User: The target is a CRISPR-associated protein: MNRMILIFSHILTDIQIQDAKANLGVDEFIYLPKDLQEKWSLIPPDEKDITSITGEIKEWLEEVATRKDYILVQGDYGATYALVNFCRSRGFKAIYSTTSRRAREVKGEDGKIEITRVFEHVRYRDYY

The starting nanobody, numbered sequentially along its chain, is: QVQLQESGGGLVQAGGSLRLSCAASGRTLKYWNMGWFRQAPGKEREFVAAITGSAGGTKYVDSVKGRFTISRDNSKNTVYLEMNSLKPEDTAVYYCGAWVNTQGGEFSPAHAKYWGQGTQVTVSS

This is the structural model for those sequences.
């Protein structure tokens, strides 16, 4: 069975887990260390140079990943670009979760039905 | 390939102290969670202490809080357990384990990938 290594700011939803199991044969999910996940989720928008953050995550990936693993990479555009390029250079299989925008009914605190927009997982796609 | 080797166990009188070491070889485990577990005769292996792989966050079982301290030295690829004010009920074989974060979080060591062979700690009164 395959593993998925998550360079990702959130815990996977049930839909994301079920798709990975059914369509990628994944049965083990490996998350970033908590402090690296926080850094990944809060890439400073006012910093010109983020290589210290991406460098730490590359170092972690080299410790835990193999070429047989799927590497989910989603976050800040520049950080994602850096990590995907790293994956290419090491033969790692970089992927992302595609989403579609859906209208969803939500019951508010006052009991009213509200329409909100959410992004829901569709499939995993290779970065190439 | 990766091997964990515990050392520092032995016989000590109640109230005494010991320092356990867990040296990793084969690869660097800087970003791995590592921890200590113990198994007394006739009992299940139980969690004692853990240290996370990056920020150095720690967690302890209640019975050892204030007496035991986990630490790590990444330059030596080694995790330590300082055990003070030892009690006879601390008598057990102590095992070192290493794991990565899973859906259950960073302190869910049931998914430990690497285990040491254990070191005996005996506390006499």
């Amino acid at each position: 069975m395959n593993r998925m290594i998550l360079i990702f700011s959130h815990i996977l939803t049930d839909i994301q887990i079920q798709d990975a199991k059914a369509n990628l044969g994944v049965d083990e999910f490996i998350y970033l260390p908590k402090d690296l996940q926080e850094k990944w989720s809060l890439i400073p928008p006012d910093e010109k140079d983020i290589t210290s953050i991406t460098g730490e995550i590359k170092e972690w990936l080299e410790e835990v990943a193999t070429r047989k693993d799927y590497i989910l990479v989603q976050g800040d555009y520049g950080a994602t670009y850096a990590l995907v390029n790293f994956c290419r250079s090491r033969g790692f299989k970089a992927i992302y979760s595609t989403t579609s925008r859906r209208a969803r009914e939500v019951k508010g605190e006052d009991g009213k039905i509200e329409i909100t927009r959410v992004f829901e997982h569709v499939r995993y796609r290779d970065y190439y | 390939q990766v091997q964990l080797q515990e050392s520092g166990g032995g016989l000590v009188q109640a109230g005494g102290s010991l320092r356990l070491s867990c040296a990793a070889s084969g690869r660097t485990l800087k970003y791995w969670n590592m921890g200590w577990f113990r198994q007394a005769p006739g009992k299940e292996r139980e969690f004692v202490a853990a240290i996370t792989g990056s920020a150095g966050g720690t967690k302890y079982v209640d019975s050892v809080k204030g007496r035991f301290t986990i630490s790590r030295d990444n330059s030596k690829n080694t995790v330590y357990l300082e055990m003070n004010s030892l009690k006879p009920e601390d008598t057990a074989v102590y095992y070192c384990g290493a794991w990565v974060n899973t859906q259950g979080g960073e302190f869910s060591p049931a998914h430990a990938k690497y285990w040491g062979q254990g070191t005996q700690v005996t506390v006499s009164s």

All structures and effects on binding here are computed, and none has been checked by experiment.

The first variant is V100A+A112V, in the binder's CDR3. Val100 rests against target Ile30, while Ala112 has no steady contact. True or false: this variant and the starting design are predicted to bind about equally?

Advisor: False; the variant is predicted to bind far worse, so the start remains the working design. No reliable binding pose emerges. Alanine may be too short to cover target Ile30, though Val112 could also be responsible.

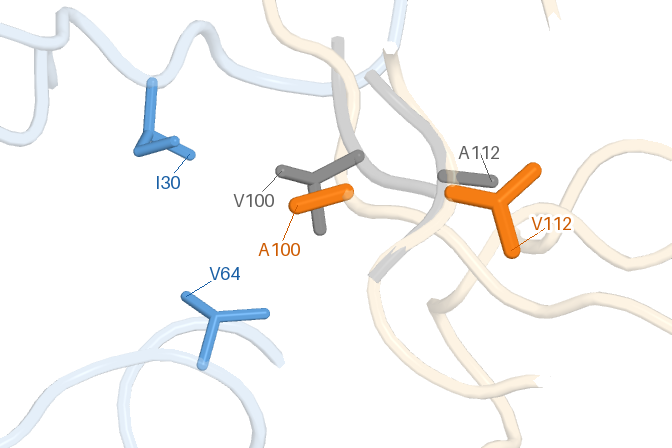
V100A+A112V near target Ile30 and Val64, with old side chains gray, new ones orange and target residues blue. Here and below, any dashes link polar atoms that lie close in one sampled model; the description keeps to bonds found in a majority of the models.

User: In the binder, Lys30 forms a salt bridge with target Glu59 and a backbone hydrogen bond to Glu63, and Trp32 leans on target Val64. Binder Asn101 lies against target Tyr31, pairs with it backbone to backbone, and hydrogen-bonds to the backbone of target Leu32. Is K30I+W32L+N101W expected to render the binder less effective?

Advisor: Yes, far less effective in the prediction, and it is dropped. The model cannot place it with confidence. Isoleucine cannot form a salt bridge, leucine offers less surface and tryptophan is much bulkier than asparagine, so any of the three could be the cause.

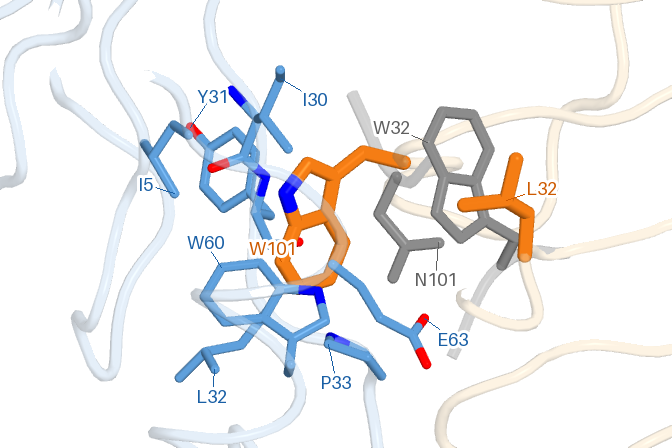
N101W and W32L laid onto the earlier design's pose, near target Ile30, Tyr31, Leu32 and Glu63.

User: Binder Thr28 grazes target Glu63, and binder Lys113 sits near the like-charged target Arg3. In CDR1, Tyr31 nestles against target Leu36, Glu59, Trp60 and Glu63, hydrogen-bonding to Glu59 and, through its backbone, to Glu63. Is T28H+Y31F+K113R predicted to bind more strongly?

Advisor: Yes, it appears to bind more strongly and becomes the working design. His28 still only grazes the target, and Phe31 keeps everything except the bond to Glu59. Arg113 remains near target Arg3 but gains a salt bridge with target Glu28, which binder Thr102 now touches too. These contacts may explain the gain, though no change is isolated.

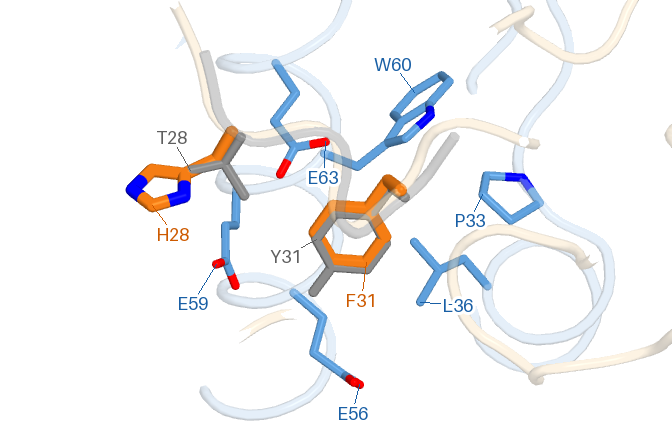
Y31F and T28H, with target Leu36, Glu59, Trp60 and Glu63.

User: Binder Trp32 touches target Val64, and binder Val100 now touches both target Ile30 and Val64. Does W32G+V100D make a weaker binder in the model?

Advisor: Yes, a much weaker one is predicted, and it is set aside. Gly32 has no steady contact, and Asp100 reaches only Ile30. Binder Lys30 and Phe31 lose their backbone bonds to target Glu63, although Ser54 and Gln103 gain hydrogen bonds. Removing a large ring and placing a charge against a hydrophobic patch probably unseats CDR1.

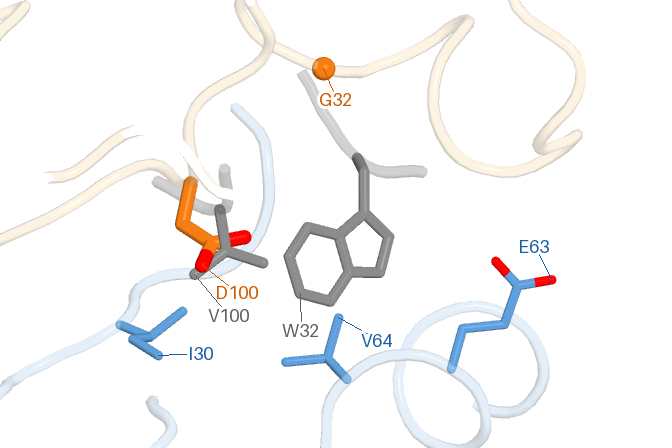
V100D and W32G, with target Ile30, Glu63 and Val64.

User: Binder Leu29, in CDR1, only brushes target Glu63. Does L29T reduce the predicted affinity?

Advisor: Yes, predicted affinity falls sharply, and Leu29 stays. The variant has no dependable pose, which so faint a contact cannot explain. Leucine may support the loop's shape from within, a job for which threonine would be too short and polar.

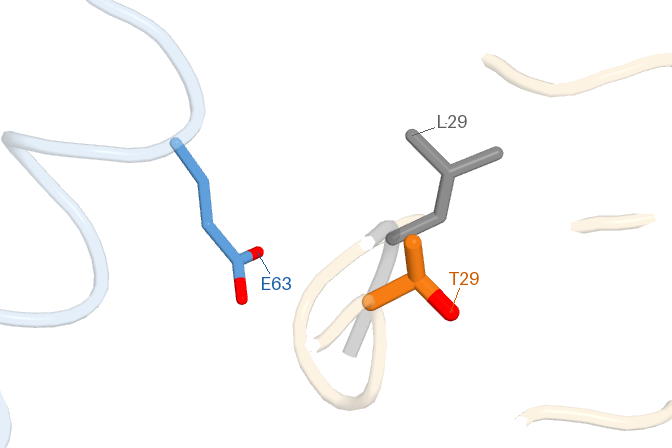
L29T beside target Glu63.

User: F31Y+N101Q alters the binder's ring against target Leu36 and Trp60, and its asparagine bonded to target Tyr31 and Leu32. True or false: it and the working design are expected to bind about equally?

Advisor: False; it is expected to bind far worse and is not kept. Binder Tyr31 regains the bond to target Glu59. Gln101 still pairs with target Tyr31 but loses the bond to Leu32, and binder Val100 loses target Val64. Glutamine's extra carbon may misplace its amide, though the tyrosine could share the blame.

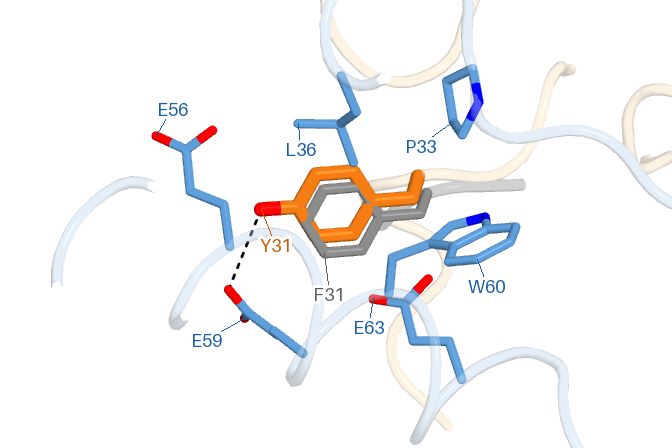
F31Y, with target Leu36, Glu59, Trp60 and Glu63.

User: N101I changes only that asparagine, which lies along target Tyr31 and Leu32. Is it predicted to render the binder less effective?

Advisor: Yes, much less effective by the prediction, so Asn101 stays. No convincing complex forms. Isoleucine's side chain cannot hydrogen-bond to the target's backbone, and its branch near the main chain may disturb the pairing with target Tyr31.

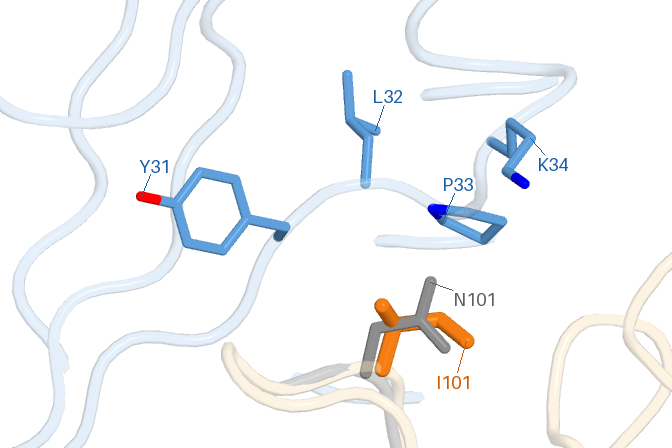
N101I, with target Tyr31, Leu32, Pro33 and Lys34.

User: L29V+F31L+N101Y replaces the binder's leucine near target Glu63, its ring against target Leu36 and Trp60, and its asparagine along target Tyr31. Is it predicted to bind more strongly?

Advisor: No, it appears to bind far more weakly and is discarded. Its pose is uncertain. A shorter residue at 29, a lost ring at 31 and a bulky one at 101 are all plausible causes.

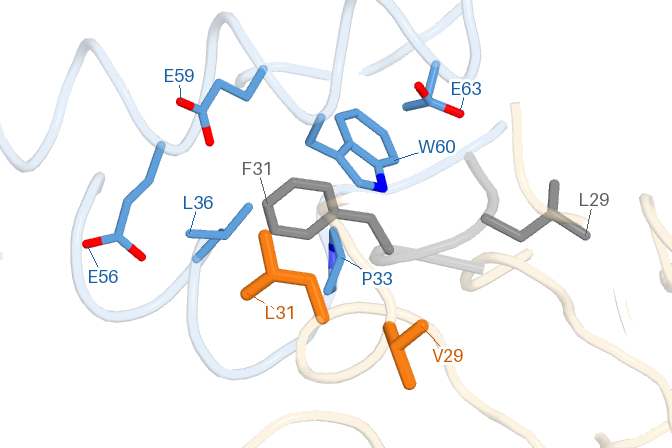
F31L and L29V, with target Leu36, Glu59, Trp60 and Glu63.

User: Binder Arg27 hydrogen-bonds to the backbone of target Glu63, CDR2's Ser54 to target Asp35, and Asn101 to target Tyr31 and Leu32. Is R27H+S54N+N101H modelled as a weaker binder?

Advisor: Yes, it is modelled as weaker, and the working design stands. His101 preserves asparagine's contacts, and Asn54 both bonds to and rests on Asp35. His27 touches Glu63 without the hydrogen bond, while binder Val100 and Thr102 lose target Val64 and Glu28. Those losses, and the missing positive charge beside an acidic helix, may outweigh new contacts from binder Gln103 and Glu106.

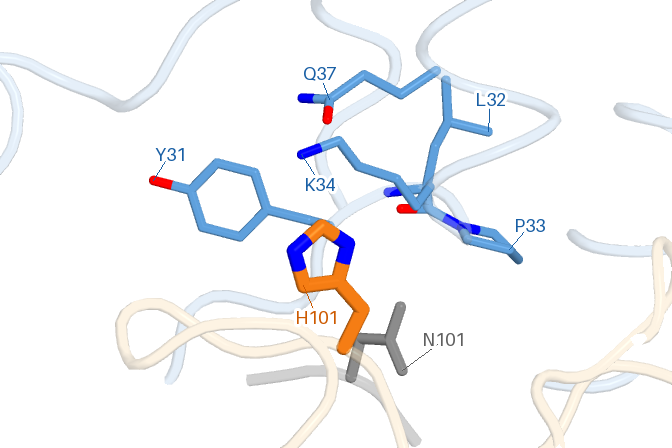
N101H, with target Tyr31, Leu32, Pro33 and Lys34.

User: Binder Phe31 lies against target Leu36, Glu59, Trp60 and Glu63. Does F31W reduce the computed affinity?

Advisor: No, it raises the computed affinity, and Trp31 joins the working design. It keeps those contacts, reaches target Pro33 and Glu56, and hydrogen-bonds to Glu59. The larger ring probably fills this site between two helices more fully, while its NH suits the acidic rim.

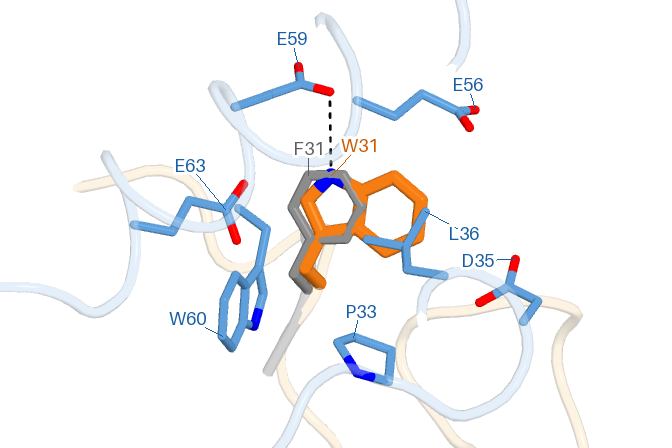
F31W, with target Pro33, Leu36, Glu56, Glu59, Trp60 and Glu63.

User: Binder His28 and Leu29 each only skim target Glu63. True or false: H28Q+L29G and the working design are predicted to bind about equally?

Advisor: False; the variant is predicted to bind far worse and is left behind. Both new residues still skim Glu63. Binder Arg27 gains a bond to the backbone of target Glu62, and binder Gln103 loses its packing on target Tyr31. These shifts hardly explain the drop. As with L29T, CDR1 may have lost internal support.

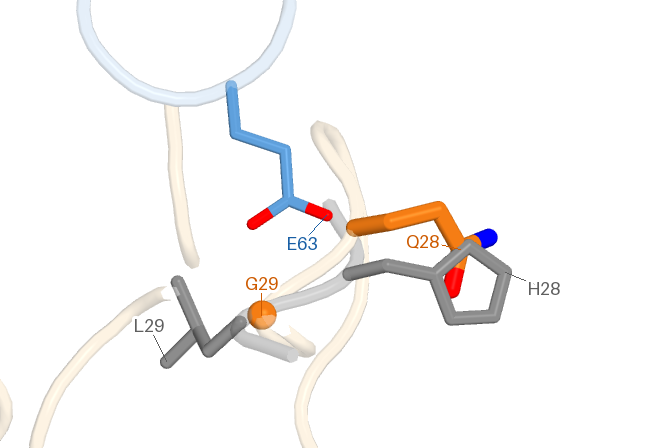
H28Q and L29G beside target Glu63.

User: Is N101R, at the binder's asparagine bonded to target Tyr31 and Leu32, expected to render it less effective?

Advisor: No; it is expected to be about equally effective, and the working design keeps Asn101. Arginine retains both bonds, reaches target Pro33 and Lys34, and hydrogen-bonds to target Gln37. Binder Gln103 and Glu106 add bonds too, but binder Trp31, Val100 and Gln103 lose target Pro33, Val64 and Phe29, respectively. Gains and losses seem to cancel. A long side chain evidently can fit here when it is flexible and keeps the bond to Leu32.

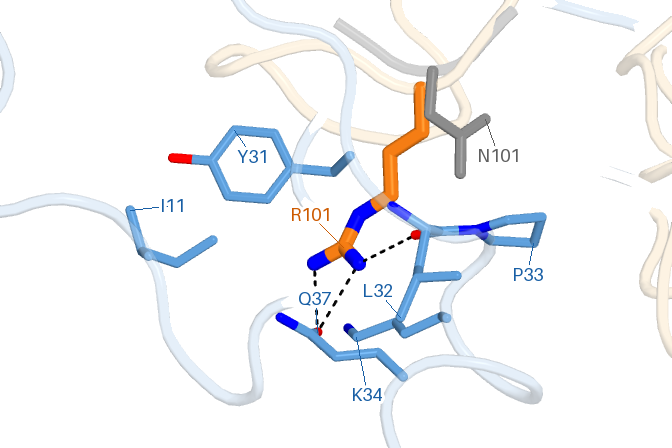
N101R, with target Tyr31, Leu32, Pro33, Lys34 and Gln37.

User: Binder Leu29 brushes target Glu63, while binder Ser54 touches and hydrogen-bonds to target Asp35. Is L29M+S54G predicted to bind more strongly?

Advisor: Yes, it appears to bind more strongly and becomes the working design. Met29 still just brushes Glu63, and Gly54 gives up the bond and hardly meets Asp35, so the contacts do not explain the gain. Methionine might support CDR1 better, or glycine might relax the CDR2 turn.

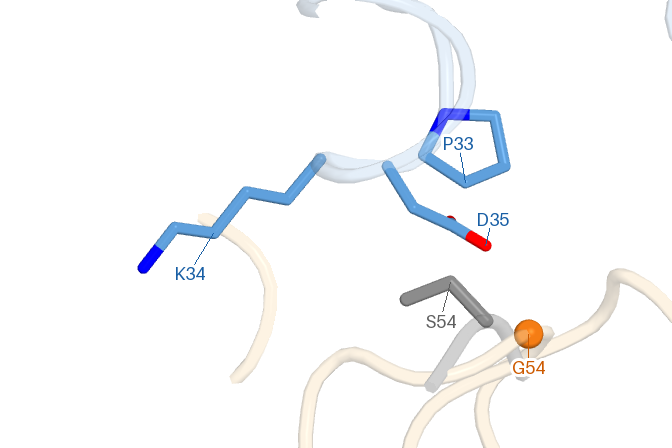
S54G, with target Pro33, Lys34 and Asp35.

User: Binder Ala55, in CDR2, rests on target Asp35. Does A55N make a weaker binder in the prediction?

Advisor: No, predicted binding is essentially unchanged, and Ala55 stays. Asn55 makes only glancing contact with Asp35, which suggests this edge of the interface contributes little.

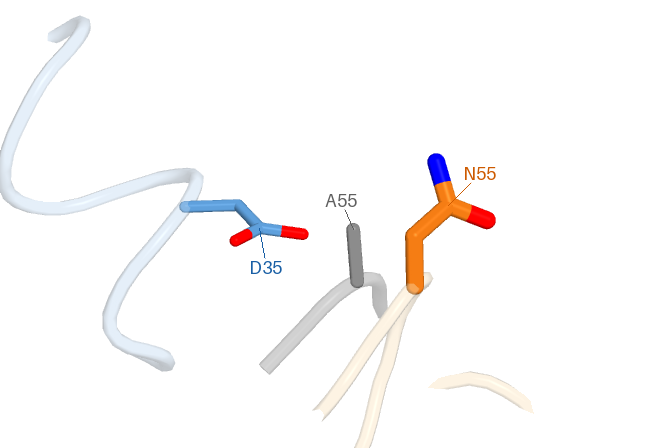
A55N beside target Asp35.

User: Binder Arg27 touches target Glu63 and bonds to its backbone. Binder Lys30 also bonds to Glu63 and forms the salt bridge with target Glu59. Does R27Y+K30T reduce the predicted affinity?

Advisor: Yes, it greatly reduces the predicted affinity and is not adopted. The model finds no trustworthy pose. Two positive charges facing an acidic helix disappear together, which probably removes much of the attraction, though their shares cannot be separated.

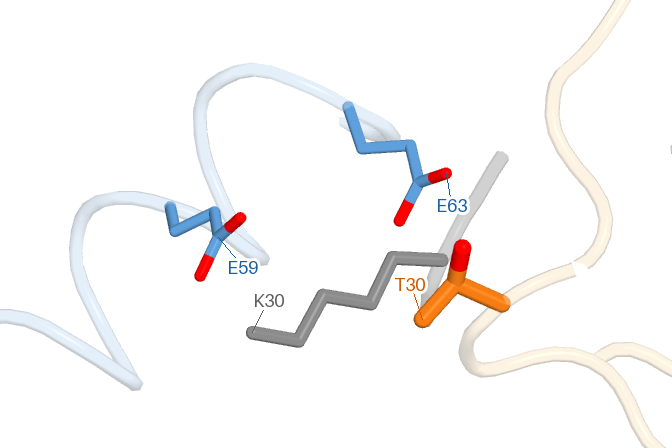
K30T, with target Glu59 and Glu63.

User: Binder His28 and Met29 graze target Glu63, and binder Gly54 grazes target Asp35. True or false: H28Y+M29L+G54P and the working design are expected to bind about equally?

Advisor: False; the variant is expected to bind worse, so the working design holds. Tyr28 and Leu29 still graze Glu63, and Pro54 has no steady contact. The contacts reveal little. Proline may stiffen CDR2 unhelpfully, or the return to leucine may undo an earlier gain.

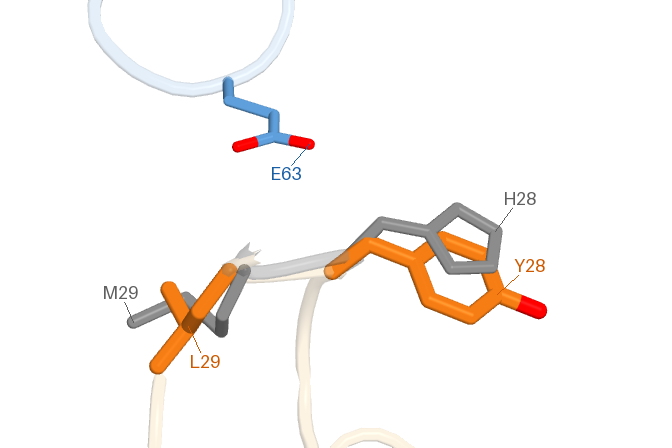
H28Y and M29L beside target Glu63.

User: Binder Trp31 spans the site from target Pro33 and Leu36 to Trp60 and Glu63, and binder Ala55 touches target Asp35. Is W31T+A55S predicted to render the binder less effective?

Advisor: Yes, far less effective in the model, and it is rejected. No pose can be assigned with confidence. Since position 55 tolerates asparagine, the likelier cause is that threonine leaves tryptophan's site mostly empty.

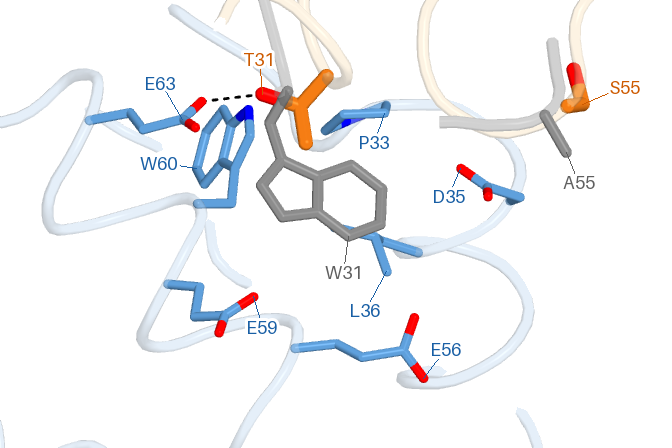
W31T and A55S, with target Asp35, Leu36, Glu59 and Trp60.

User: W31Y+A55G changes the same two binder residues, the ring bonded to target Glu59 and the alanine on target Asp35. Is it predicted to bind more strongly?

Advisor: No, it appears to bind more weakly, so Trp31 and Ala55 remain. Binder Tyr31 keeps most contacts but misses target Glu56 and the bond to Glu59, and Gly55 scarcely reaches Asp35. A new bond from binder Gln103 to the backbone of target Phe29 does not compensate. The smaller ring is the likelier cause, though glycine may contribute.

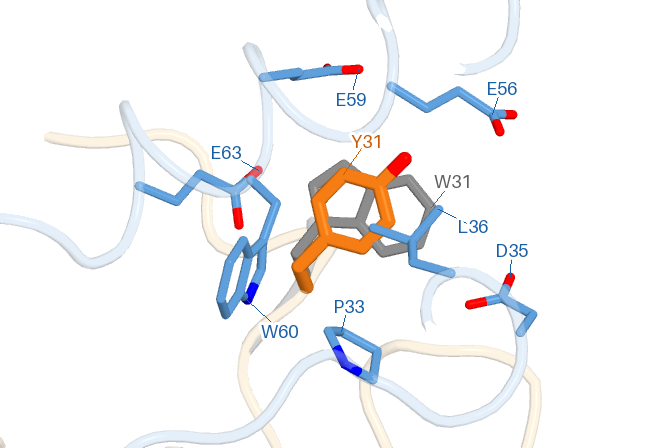
W31Y, with target Pro33, Leu36, Glu56, Glu59 and Trp60.

User: Which design is best overall?

Advisor: The working design, carrying T28H+L29M+Y31W+S54G+K113R, has a confidently modelled interface and is predicted to bind far better than the start: QVQLQESGGGLVQAGGSLRLSCAASGRHMKWWNMGWFRQAPGKEREFVAAITGGAGGTKYVDSVKGRFTISRDNSKNTVYLEMNSLKPEDTAVYYCGAWVNTQGGEFSPAHARYWGQGTQVTVSS

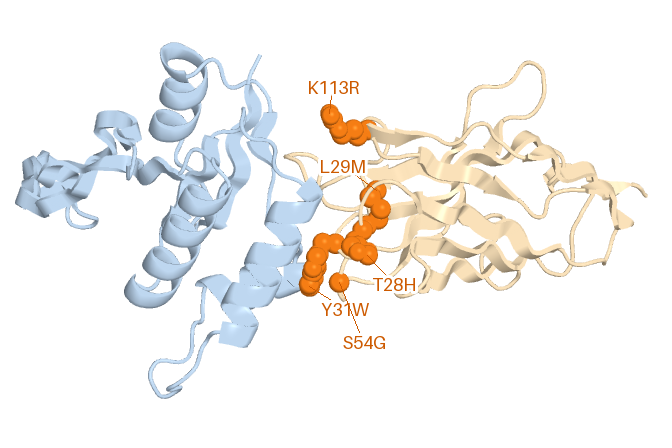
The final complex, with the target pale blue, the binder pale orange and side chains that differ from the start as orange spheres.

User: What does this target want from a binder?

Advisor: The predictions favor tryptophan at binder position 31, filling the site around target Leu36 and Trp60 and bonding to Glu59. They favor positive Arg27 and Lys30 facing the target's acidic helix, and hydrophobic Trp32 and Val100 over target Val64 and Ile30, although these four are only changed in combinations.

At binder position 101, they favor a polar side chain, such as asparagine or arginine, that bonds to the backbone of target Leu32 while the main chain pairs with target Tyr31. Position 29 seems to need methionine or leucine, probably for loop support. His28, Gly54 and Arg113 arrive in improved variants without individual proof, and Arg113's salt bridge is absent from the final model.

The predictions argue against short residues at binder positions 29 and 31, a hydrophobic one at 101, stripping CDR1's positive charges, and exchanging the hydrophobic pair at 32 and 100 for tiny or charged residues.